A helical surface that mixes exposed hydrophobic side chains with charged and polar ones poses a double problem: a binder must cover the nonpolar parts while leaving the polar groups with partners or access to water. Here that surface belongs to a MarR family transcriptional regulator from Chitinophaga, and the binder is a nanobody.

Target sequence: MEKCVNNFESLQFILQVLGGKWKLHILSILYFGKKRFKELEREIEGISAKMLIKELKDLEAAGIVNRQTFNTVPITVEYSLTTGGLTMKPLLEQMNEWAIKFQQTK

Starting nanobody: QVQLQESGGGLVMTGGSLRLSCAVSGRTSSKTIIAWFRQAPGKEREFVSGMRWSRGSTYSADSVKDRFTISRDKTKNTVYLQMNSLKPEDTAVYYCAAGPLSLPLLALNSRNYQYWGQGTQVTVSS

This is the structural model for those sequences.
């Protein structure tokens, strides 16, 4: 019935969502609202389209990012944080605050 | 280095509009964000809206994103904050700030900005 709490497994999930070169940058942009693929690509220096597609698919599969297609001419595709992804906003704010405070004490 | 000068503040009735200007001069980079902060008496500076100077990407606080629009005119080296549907809670000194910020999330914290204007007062009366 009940699963033992395993802090190592929860930390591994955090790494899967936030780890790597690009995921935090993507989340940082989507923190402020929805974006089209080309807007994300233009904003993230050095990312290839292939890599951005992979990162977005990973975040979508993790339930953090939503991909929505609109029947416009031409077709519009937008990316945003899911309802679950939006719960990360306070966490991202606290991580930023912690990093600033920590670097100022060194 | 970067120099910033705000203008366009003043007194306006609730429901009204104002457009603030921030003249930007000096040396910028691909990472430069120009942002508006505001500070009401007795409160801390809070992020309002910002933009990546080079690419034009914009970021706004949730509390204002339906009412305020940030834009730029690169030929005039100016960033604008169009403020619509103003409320008494918007009363504050508005500051333009600049810094080389690689991640947009860093724009939220005033401590990440190296250059600041002198501020322009916005007063919204009922």
């Amino acid at each position: 019935m009940e699963k033992c709490v395993n802090n190592f497994e929860s930390l591994q999930f955090i790494l899967q969502v936030l780890g790597g070169k690009w995921k935090l940058h993507i989340l940082s942009i989507l923190y402020f609202g929805k974006k089209r693929f080309k807007e994300l690509e233009r904003e993230i220096e050095g990312i290839s389209a292939k890599m951005l597609i992979k990162e977005l698919k990973d975040l979508e599969a993790a339930g953090i990012v939503n991909r929505q297609t609109f029947n416009t001419v031409p077709i519009t595709v937008e990316y945003s944080l899911t309802t679950g992804g939006l719960t990360m906003k306070p966490l991202l704010e606290q991580m930023n605050e912690w990093a600033i405070k920590f670097q100022q004490t060194k | 280095q970067v120099q910033l000068q705000e203008s366009g503040g003043g007194l306006v009735m609730t429901g009204g509009s104002l457009r603030l200007s921030c003249a930007v001069s000096g040396r910028t980079s691909s990472k430069t964000i120009i942002a508006w902060f505001r500070q009401a008496p007795g409160k801390e500076r809070e992020f309002v809206s910002g933009m990546r100077w080079s690419r034009g990407s914009t970021y706004s606080a949730d509390s204002v994103k339906d009412r305020f629009t940030i834009s730029r005119d690169k030929t005039k080296n100016t960033v604008y904050l169009q403020m619509n549907s103003l409320k008494p809670e918007d009363t504050a000194v508005y500051y333009c700030a600049a810094g080389p910020l690689s991640l947009p999330l860093l724009a939220l914290n005033s401590r990440n900005y190296q250059y600041w204007g002198q501020g322009t007062q916005v007063t919204v009366s009922s």

Residues are numbered sequentially along each chain, without an antibody numbering scheme. Nothing here is measured: the structures are predicted, and each effect on binding is a computed judgment of the modelled interface.

At the start, the nanobody's CDR3 loop lays L103, P104, L105 and L108 along the target helix running through L24 to F32, with L105 also reaching target L92. Binder F47 and Y59 join them around target F32. Polar links connect binder R55, Y59, D62 and R111 to target E45, E43, K89 and Q104, respectively.

## Step 1: L106→P

The CDR3 substitution L106→P is predicted to diminish binding. Leucine only grazes target N96, whereas proline rests against target S28 and F32, but binder L103 loses its contact with target L24. Proline restricts the backbone, so its new contacts may come at the cost of distorting the loop. Leucine stays.

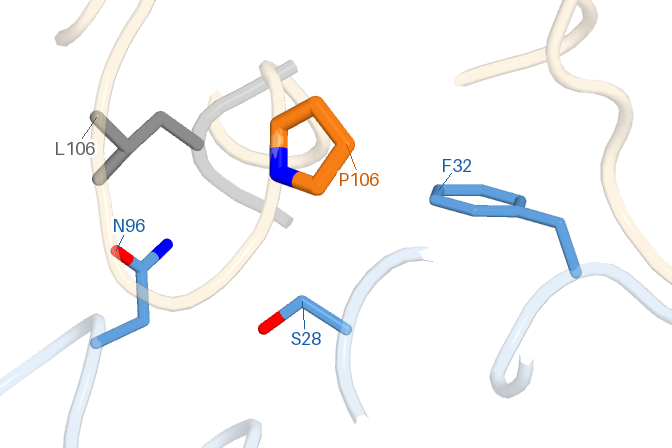
L106→P with target S28, F32 and N96, showing the old side chain in gray, the new one in orange and target residues in blue. Here and below, any dashes link polar atoms that lie close in one sampled model; the discussion ignores those that don't recur across predictions.

## Step 2: R111→H

R111→H, further along CDR3, ranks about the same as the starting design. Arginine's hydrogen bond to target Q104 gives way to histidine lying against target I100. The two interactions appear to be of similar value, and the substitution is not kept.

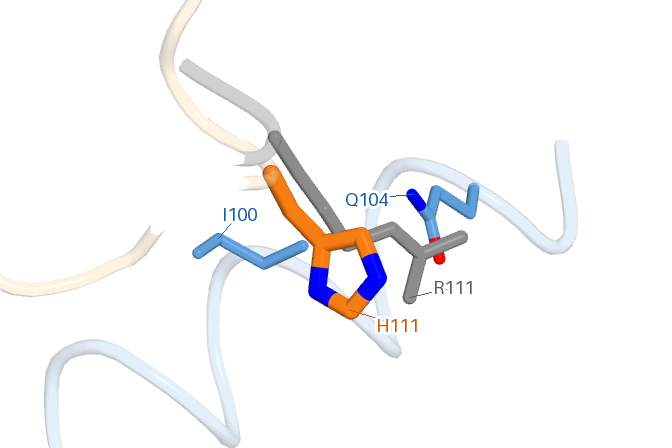
R111→H beside target I100 and Q104.

## Step 3: S102→Y

In CDR3, S102→Y is predicted to be harmless but brings no gain. Serine scarcely meets target H25, while tyrosine both leans on it and forms a hydrogen bond with it. The contacts do not explain why this added interaction earns nothing, and serine remains.

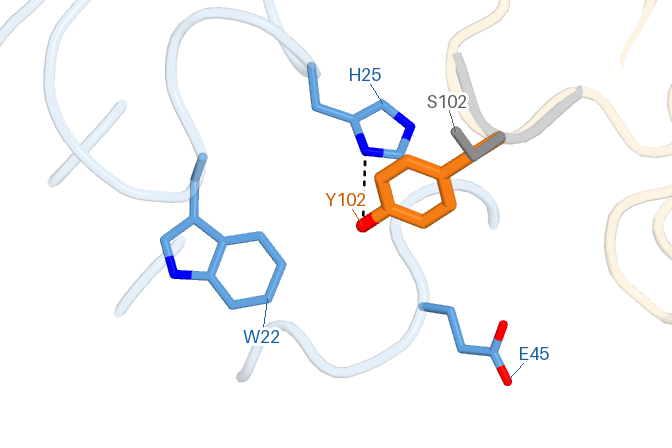
S102→Y with target W22, H25 and E45.

## Step 4: P104→H

With P104→H in CDR3, the design ranks far worse. Proline sits against target S28, I29 and F32; with histidine, the nanobody cannot be placed reliably on the target. A larger, polar ring probably fits this patch poorly, and the loop also loses proline's backbone constraint. Proline is retained.

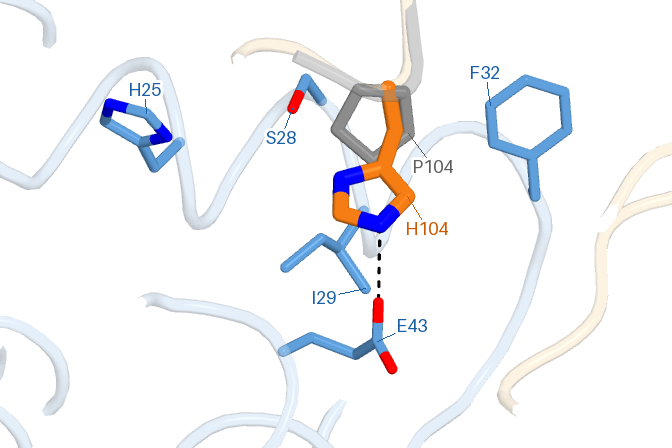
P104→H among target H25, S28, I29, F32 and E43.

## Step 5: S54→R

S54→R in CDR2 leaves predicted binding essentially unchanged. Neither side chain holds a consistent contact with the target, so the added bulk and charge presumably go into solvent. The starting design is still the best design so far.

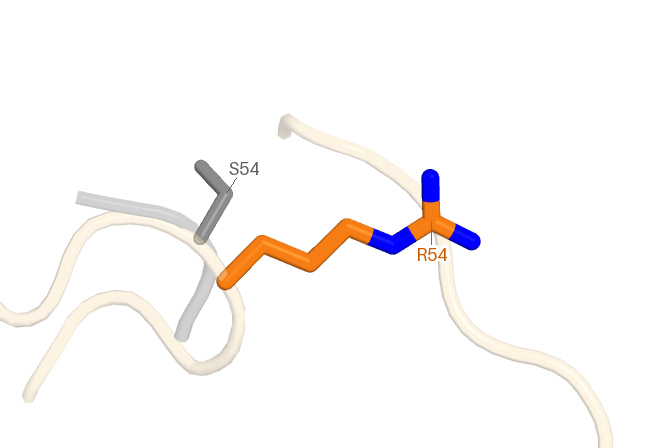
S54→R, with no target residue near enough to be drawn.

## Step 6: R55→D

The charge reversal R55→D in CDR2 is predicted to be harmless. Arginine's salt bridge to target E45 disappears, and aspartate instead has a backbone hydrogen bond with target R42. The salt bridge thus seems dispensable, as ion pairs often are when water competes for them. With no gain, the substitution is set aside.

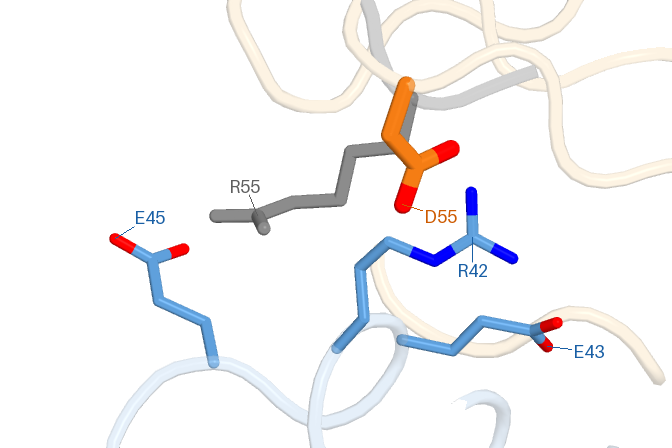
R55→D near target R42, E43 and E45.

## Step 7: L106→S

L106→S in CDR3 is predicted to boost binding. Serine, like leucine, only brushes target N96, but the neighboring binder residue L105 gains a backbone hydrogen bond to N96. A small polar residue may let the loop settle in a way that neither bulky leucine nor rigid proline allows. S106 is carried forward.

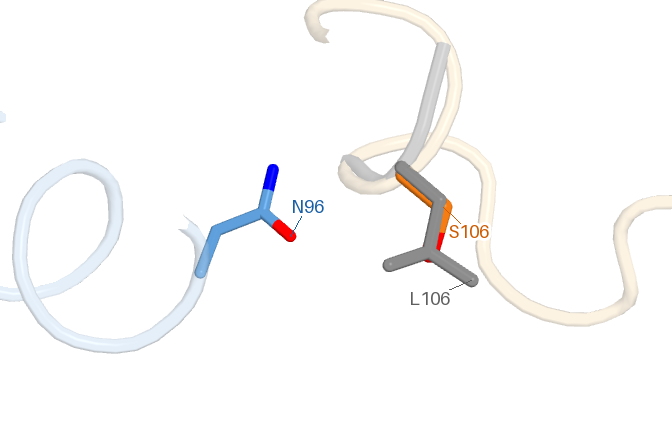
L106→S next to target N96.

## Step 8: Y59→L

The CDR2 substitution Y59→L is predicted to be very harmful. Tyrosine does two jobs, covering target F32 and hydrogen bonding to target E43, and the leucine variant yields no dependable binding arrangement. Leucine has neither the aromatic face nor the hydroxyl, which suggests that hydrophobicity alone is insufficient at this boundary between nonpolar and charged surface. Tyrosine stays.

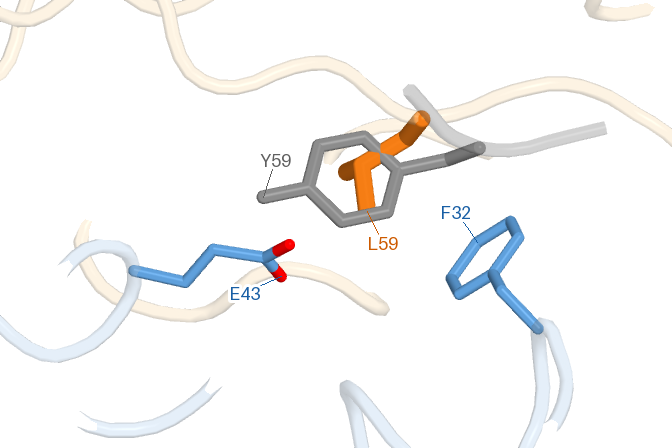
Y59→L with target F32 and E43.

## Step 9: L103→D/L105→M/N109→Q

Made together in CDR3, L103→D/L105→M/N109→Q rank worse than the best design so far. Aspartate gives up leucine's packing against target L24 and H25, retaining only a faint contact with H25. Methionine extends its packing to target E93 and N96 but loses the backbone hydrogen bond to target S28. Glutamine stays against target I100 without asparagine's hydrogen bond to target E97, and binder F47 comes away from target F32.

Placing a charge where leucine covered the helix is a plausible cost, but no substitution can be blamed individually. All three are dropped.

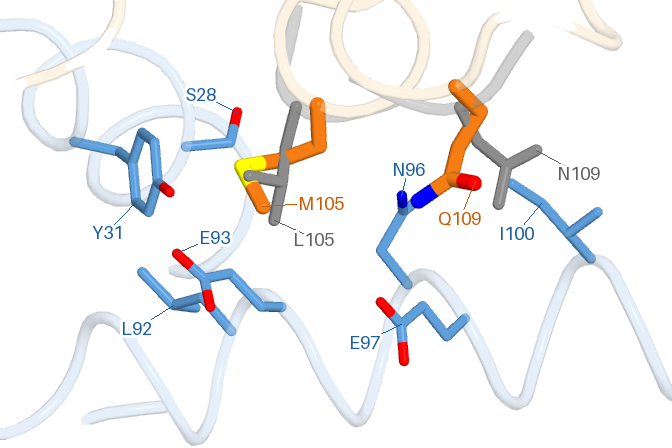
L105→M/N109→Q with target S28, Y31, L92, E93, N96, E97 and I100.

## Step 10: S57→Y

Predicted binding holds steady with S57→Y in CDR2. Serine's hydrogen bond to target E43 is exchanged for tyrosine packing against the same residue. There seems to be room for a ring here but no reward for it, so serine remains.

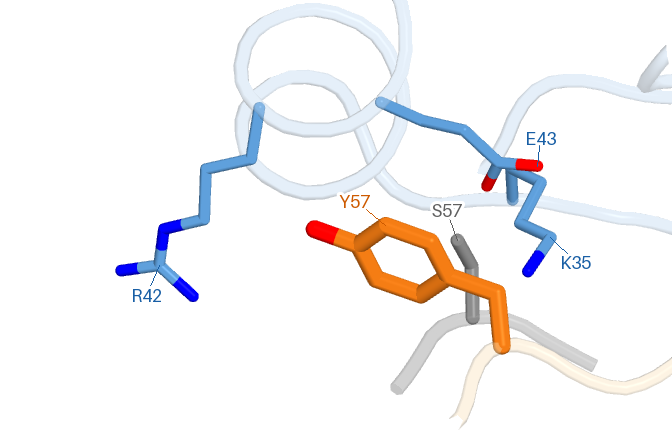
S57→Y beside target K35, R42 and E43.

## Step 11: S30→G/S57→I/L103→Q

S30→G/S57→I/L103→Q, one substitution in each CDR, is predicted to be harmful. Glycine loses a marginal contact with target E45, and isoleucine replaces the hydrogen bond to target E43 with packing. Glutamine leaves target L24 and H25 to form a hydrogen bond with target N96. Binder L105 now presses on N96 but loses its backbone bond to target S28.

As in step 9, a polar residue at binder position 103 accompanies loss of that backbone bond. This hints that a nonpolar side chain helps seat the loop, although neither step isolates it. The set is discarded.

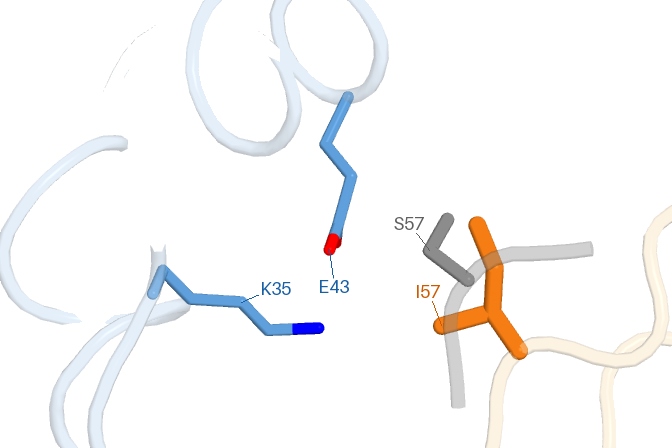
S57→I with target K35 and E43.

## Step 12: P104→N

P104→N in CDR3 is predicted to diminish binding sharply. Proline's close fit against target I29 and F32 becomes a glancing approach to target S28, I29, F32 and E43. Losses spread along the loop: binder L103 leaves target L24, and binder L105 and R111 lose their hydrogen bonds to target S28 and Q104. Together with the histidine result, this suggests that proline both fills the patch and organizes CDR3. It stays.

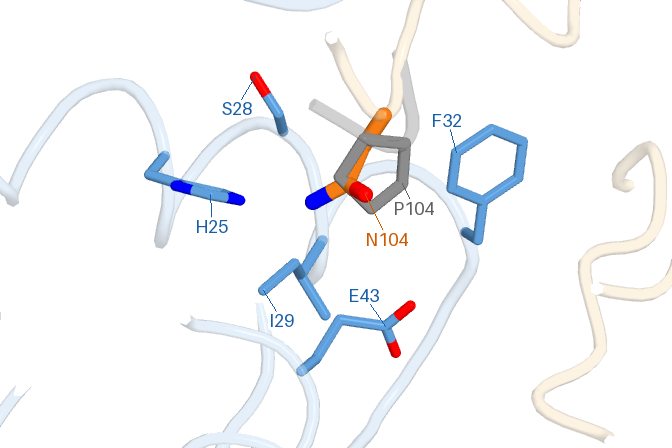
P104→N among target H25, S28, I29, F32 and E43.

## Step 13: R55→T

In CDR2, R55→T is predicted to be helpful. In the best design so far, arginine forms a hydrogen bond with the backbone of target R42. Threonine instead nestles against R42 and hydrogen bonds to target E43. Elsewhere, binder T58 gains a backbone hydrogen bond to target K35, and binder Y59 and L103 gain packing against target I29 and S28, respectively.

A short, neutral side chain may let CDR2 approach more closely. Aspartate is also short, but it cannot ordinarily donate a hydrogen bond to glutamate from its side chain, which could explain why it gives no gain. T55 joins S106 in the design.

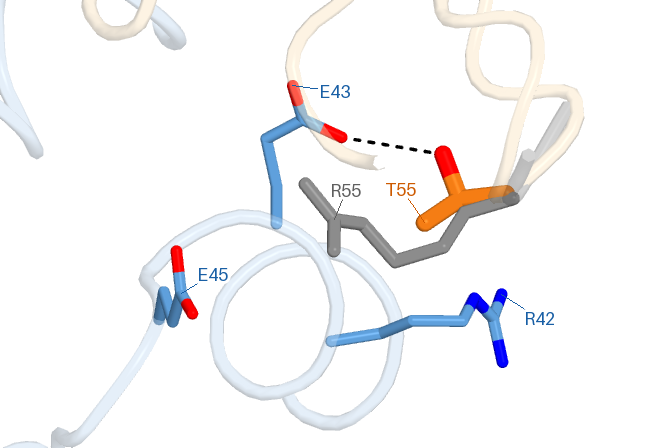
R55→T near target R42, E43 and E45.

## Step 14: L105→Q

The design carrying L105→Q in CDR3 ranks far worse. Glutamine still lies against target S28, Y31 and L92 and keeps the backbone hydrogen bond to S28, but the one to target N96 is lost. Binder T55 also loses its hydrogen bond to target E43, and binder Y59 its packing against target I29 and E43. Burying an amide beside aromatic and aliphatic groups probably costs hydration that the site cannot repay. The substitution is rejected.

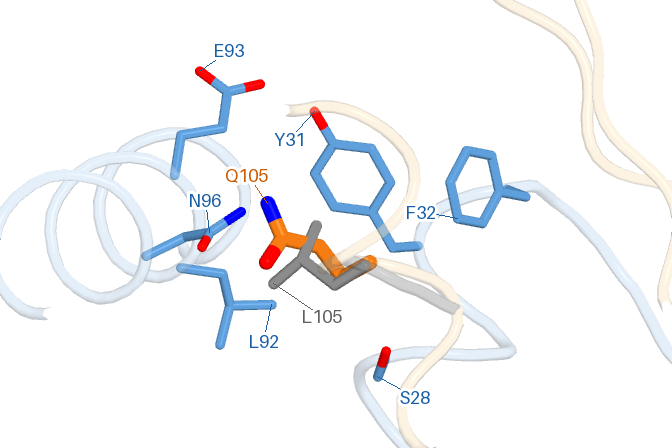
L105→Q with target S28, Y31, F32, L92, E93 and N96.

## Step 15: R52→F/T55→G/N109→K

R52→F/T55→G/N109→K, spanning CDR2 and CDR3, is predicted to be strongly harmful. Beforehand, binder R52 forms a salt bridge with target E43, binder T55 engages target R42 and E43, and binder N109 hydrogen bonds to target E97 while touching I100. The variant has no trustworthy placement from which to read new contacts. Stripping partners from E43 is a likely cause, but the lysine's effect cannot be separated from it. None of the three is kept.

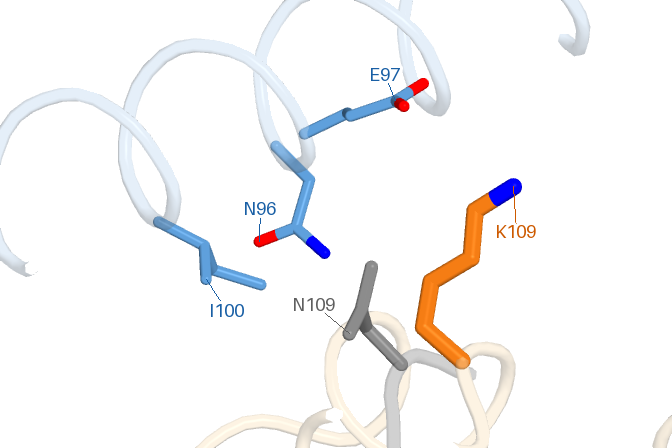
N109→K beside target N96, E97 and I100.

## Step 16: T58→P/L103→I/L105→V

T58→P/L103→I/L105→V, also spanning CDR2 and CDR3, is predicted to boost binding. Proline loses threonine's backbone hydrogen bond to target K35, and isoleucine keeps contact with target H25 while releasing L24 and S28. Valine preserves leucine's packing against target S28, Y31 and L92, along with the backbone bonds to target S28 and N96. Binder T55 and S57 gain packing against target E43 as binder Y59 loses it, and binder N112 gains a hydrogen bond to target N96.

Both CDR3 replacements remain hydrophobic, and their β-branched side chains, like proline in CDR2, may steady the backbone. The mixed contact changes do not single out a cause, so the credit belongs to the set, which is kept.

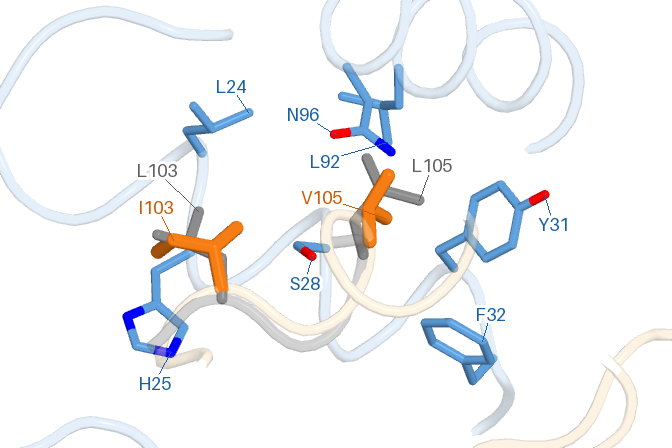
L103→I/L105→V with target L24, H25, S28, Y31, F32, L92 and N96.

## The resulting design

The best design overall carries R55→T/T58→P/L103→I/L105→V/L106→S. It ranks far better than the start, and its interface is predicted with confidence.

Final nanobody: QVQLQESGGGLVMTGGSLRLSCAVSGRTSSKTIIAWFRQAPGKEREFVSGMRWSTGSPYSADSVKDRFTISRDKTKNTVYLQMNSLKPEDTAVYYCAAGPLSIPVSALNSRNYQYWGQGTQVTVSS

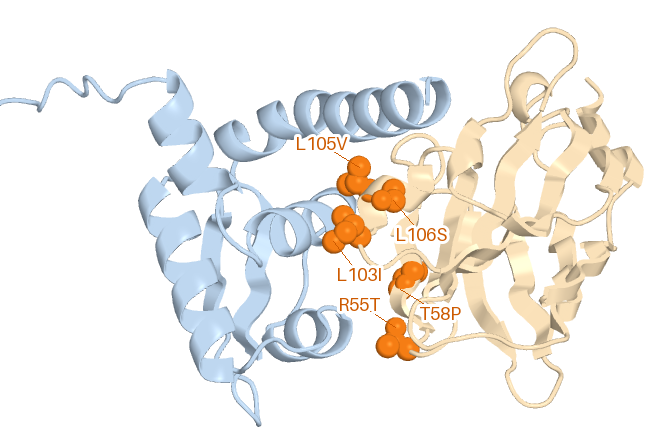
The whole final complex, with the target in pale blue, the binder in pale orange and side chains that differ from the start as orange spheres.

## What this target wants

The predictions favor a compact hydrophobic CDR3 segment along the target helix from H25 to F32. Binder position 104 prefers proline against target I29 and F32. Position 105 suits an aliphatic residue such as valine or leucine against target Y31 and L92, with its backbone bonded to target S28 and N96. Leucine or isoleucine appears to suit binder position 103, though that evidence comes from combined substitutions, and serine is favored over leucine or proline at 106.

Beside this core, the predictions favor tyrosine at binder position 59, bridging target F32 and E43, and threonine at 55. Binder R52 and S57 complete the polar group around E43, while binder N109 and N112 pair with target E97 and N96. Binder positions 54, 57, 102 and 111 tolerate the single substitutions tried without benefiting from them.

The changes to avoid, by these predictions, are polar side chains at binder positions 104 and 105 and probably 103, proline at 106, leucine at 59, and, less certainly, removing several partners of target E43 at once.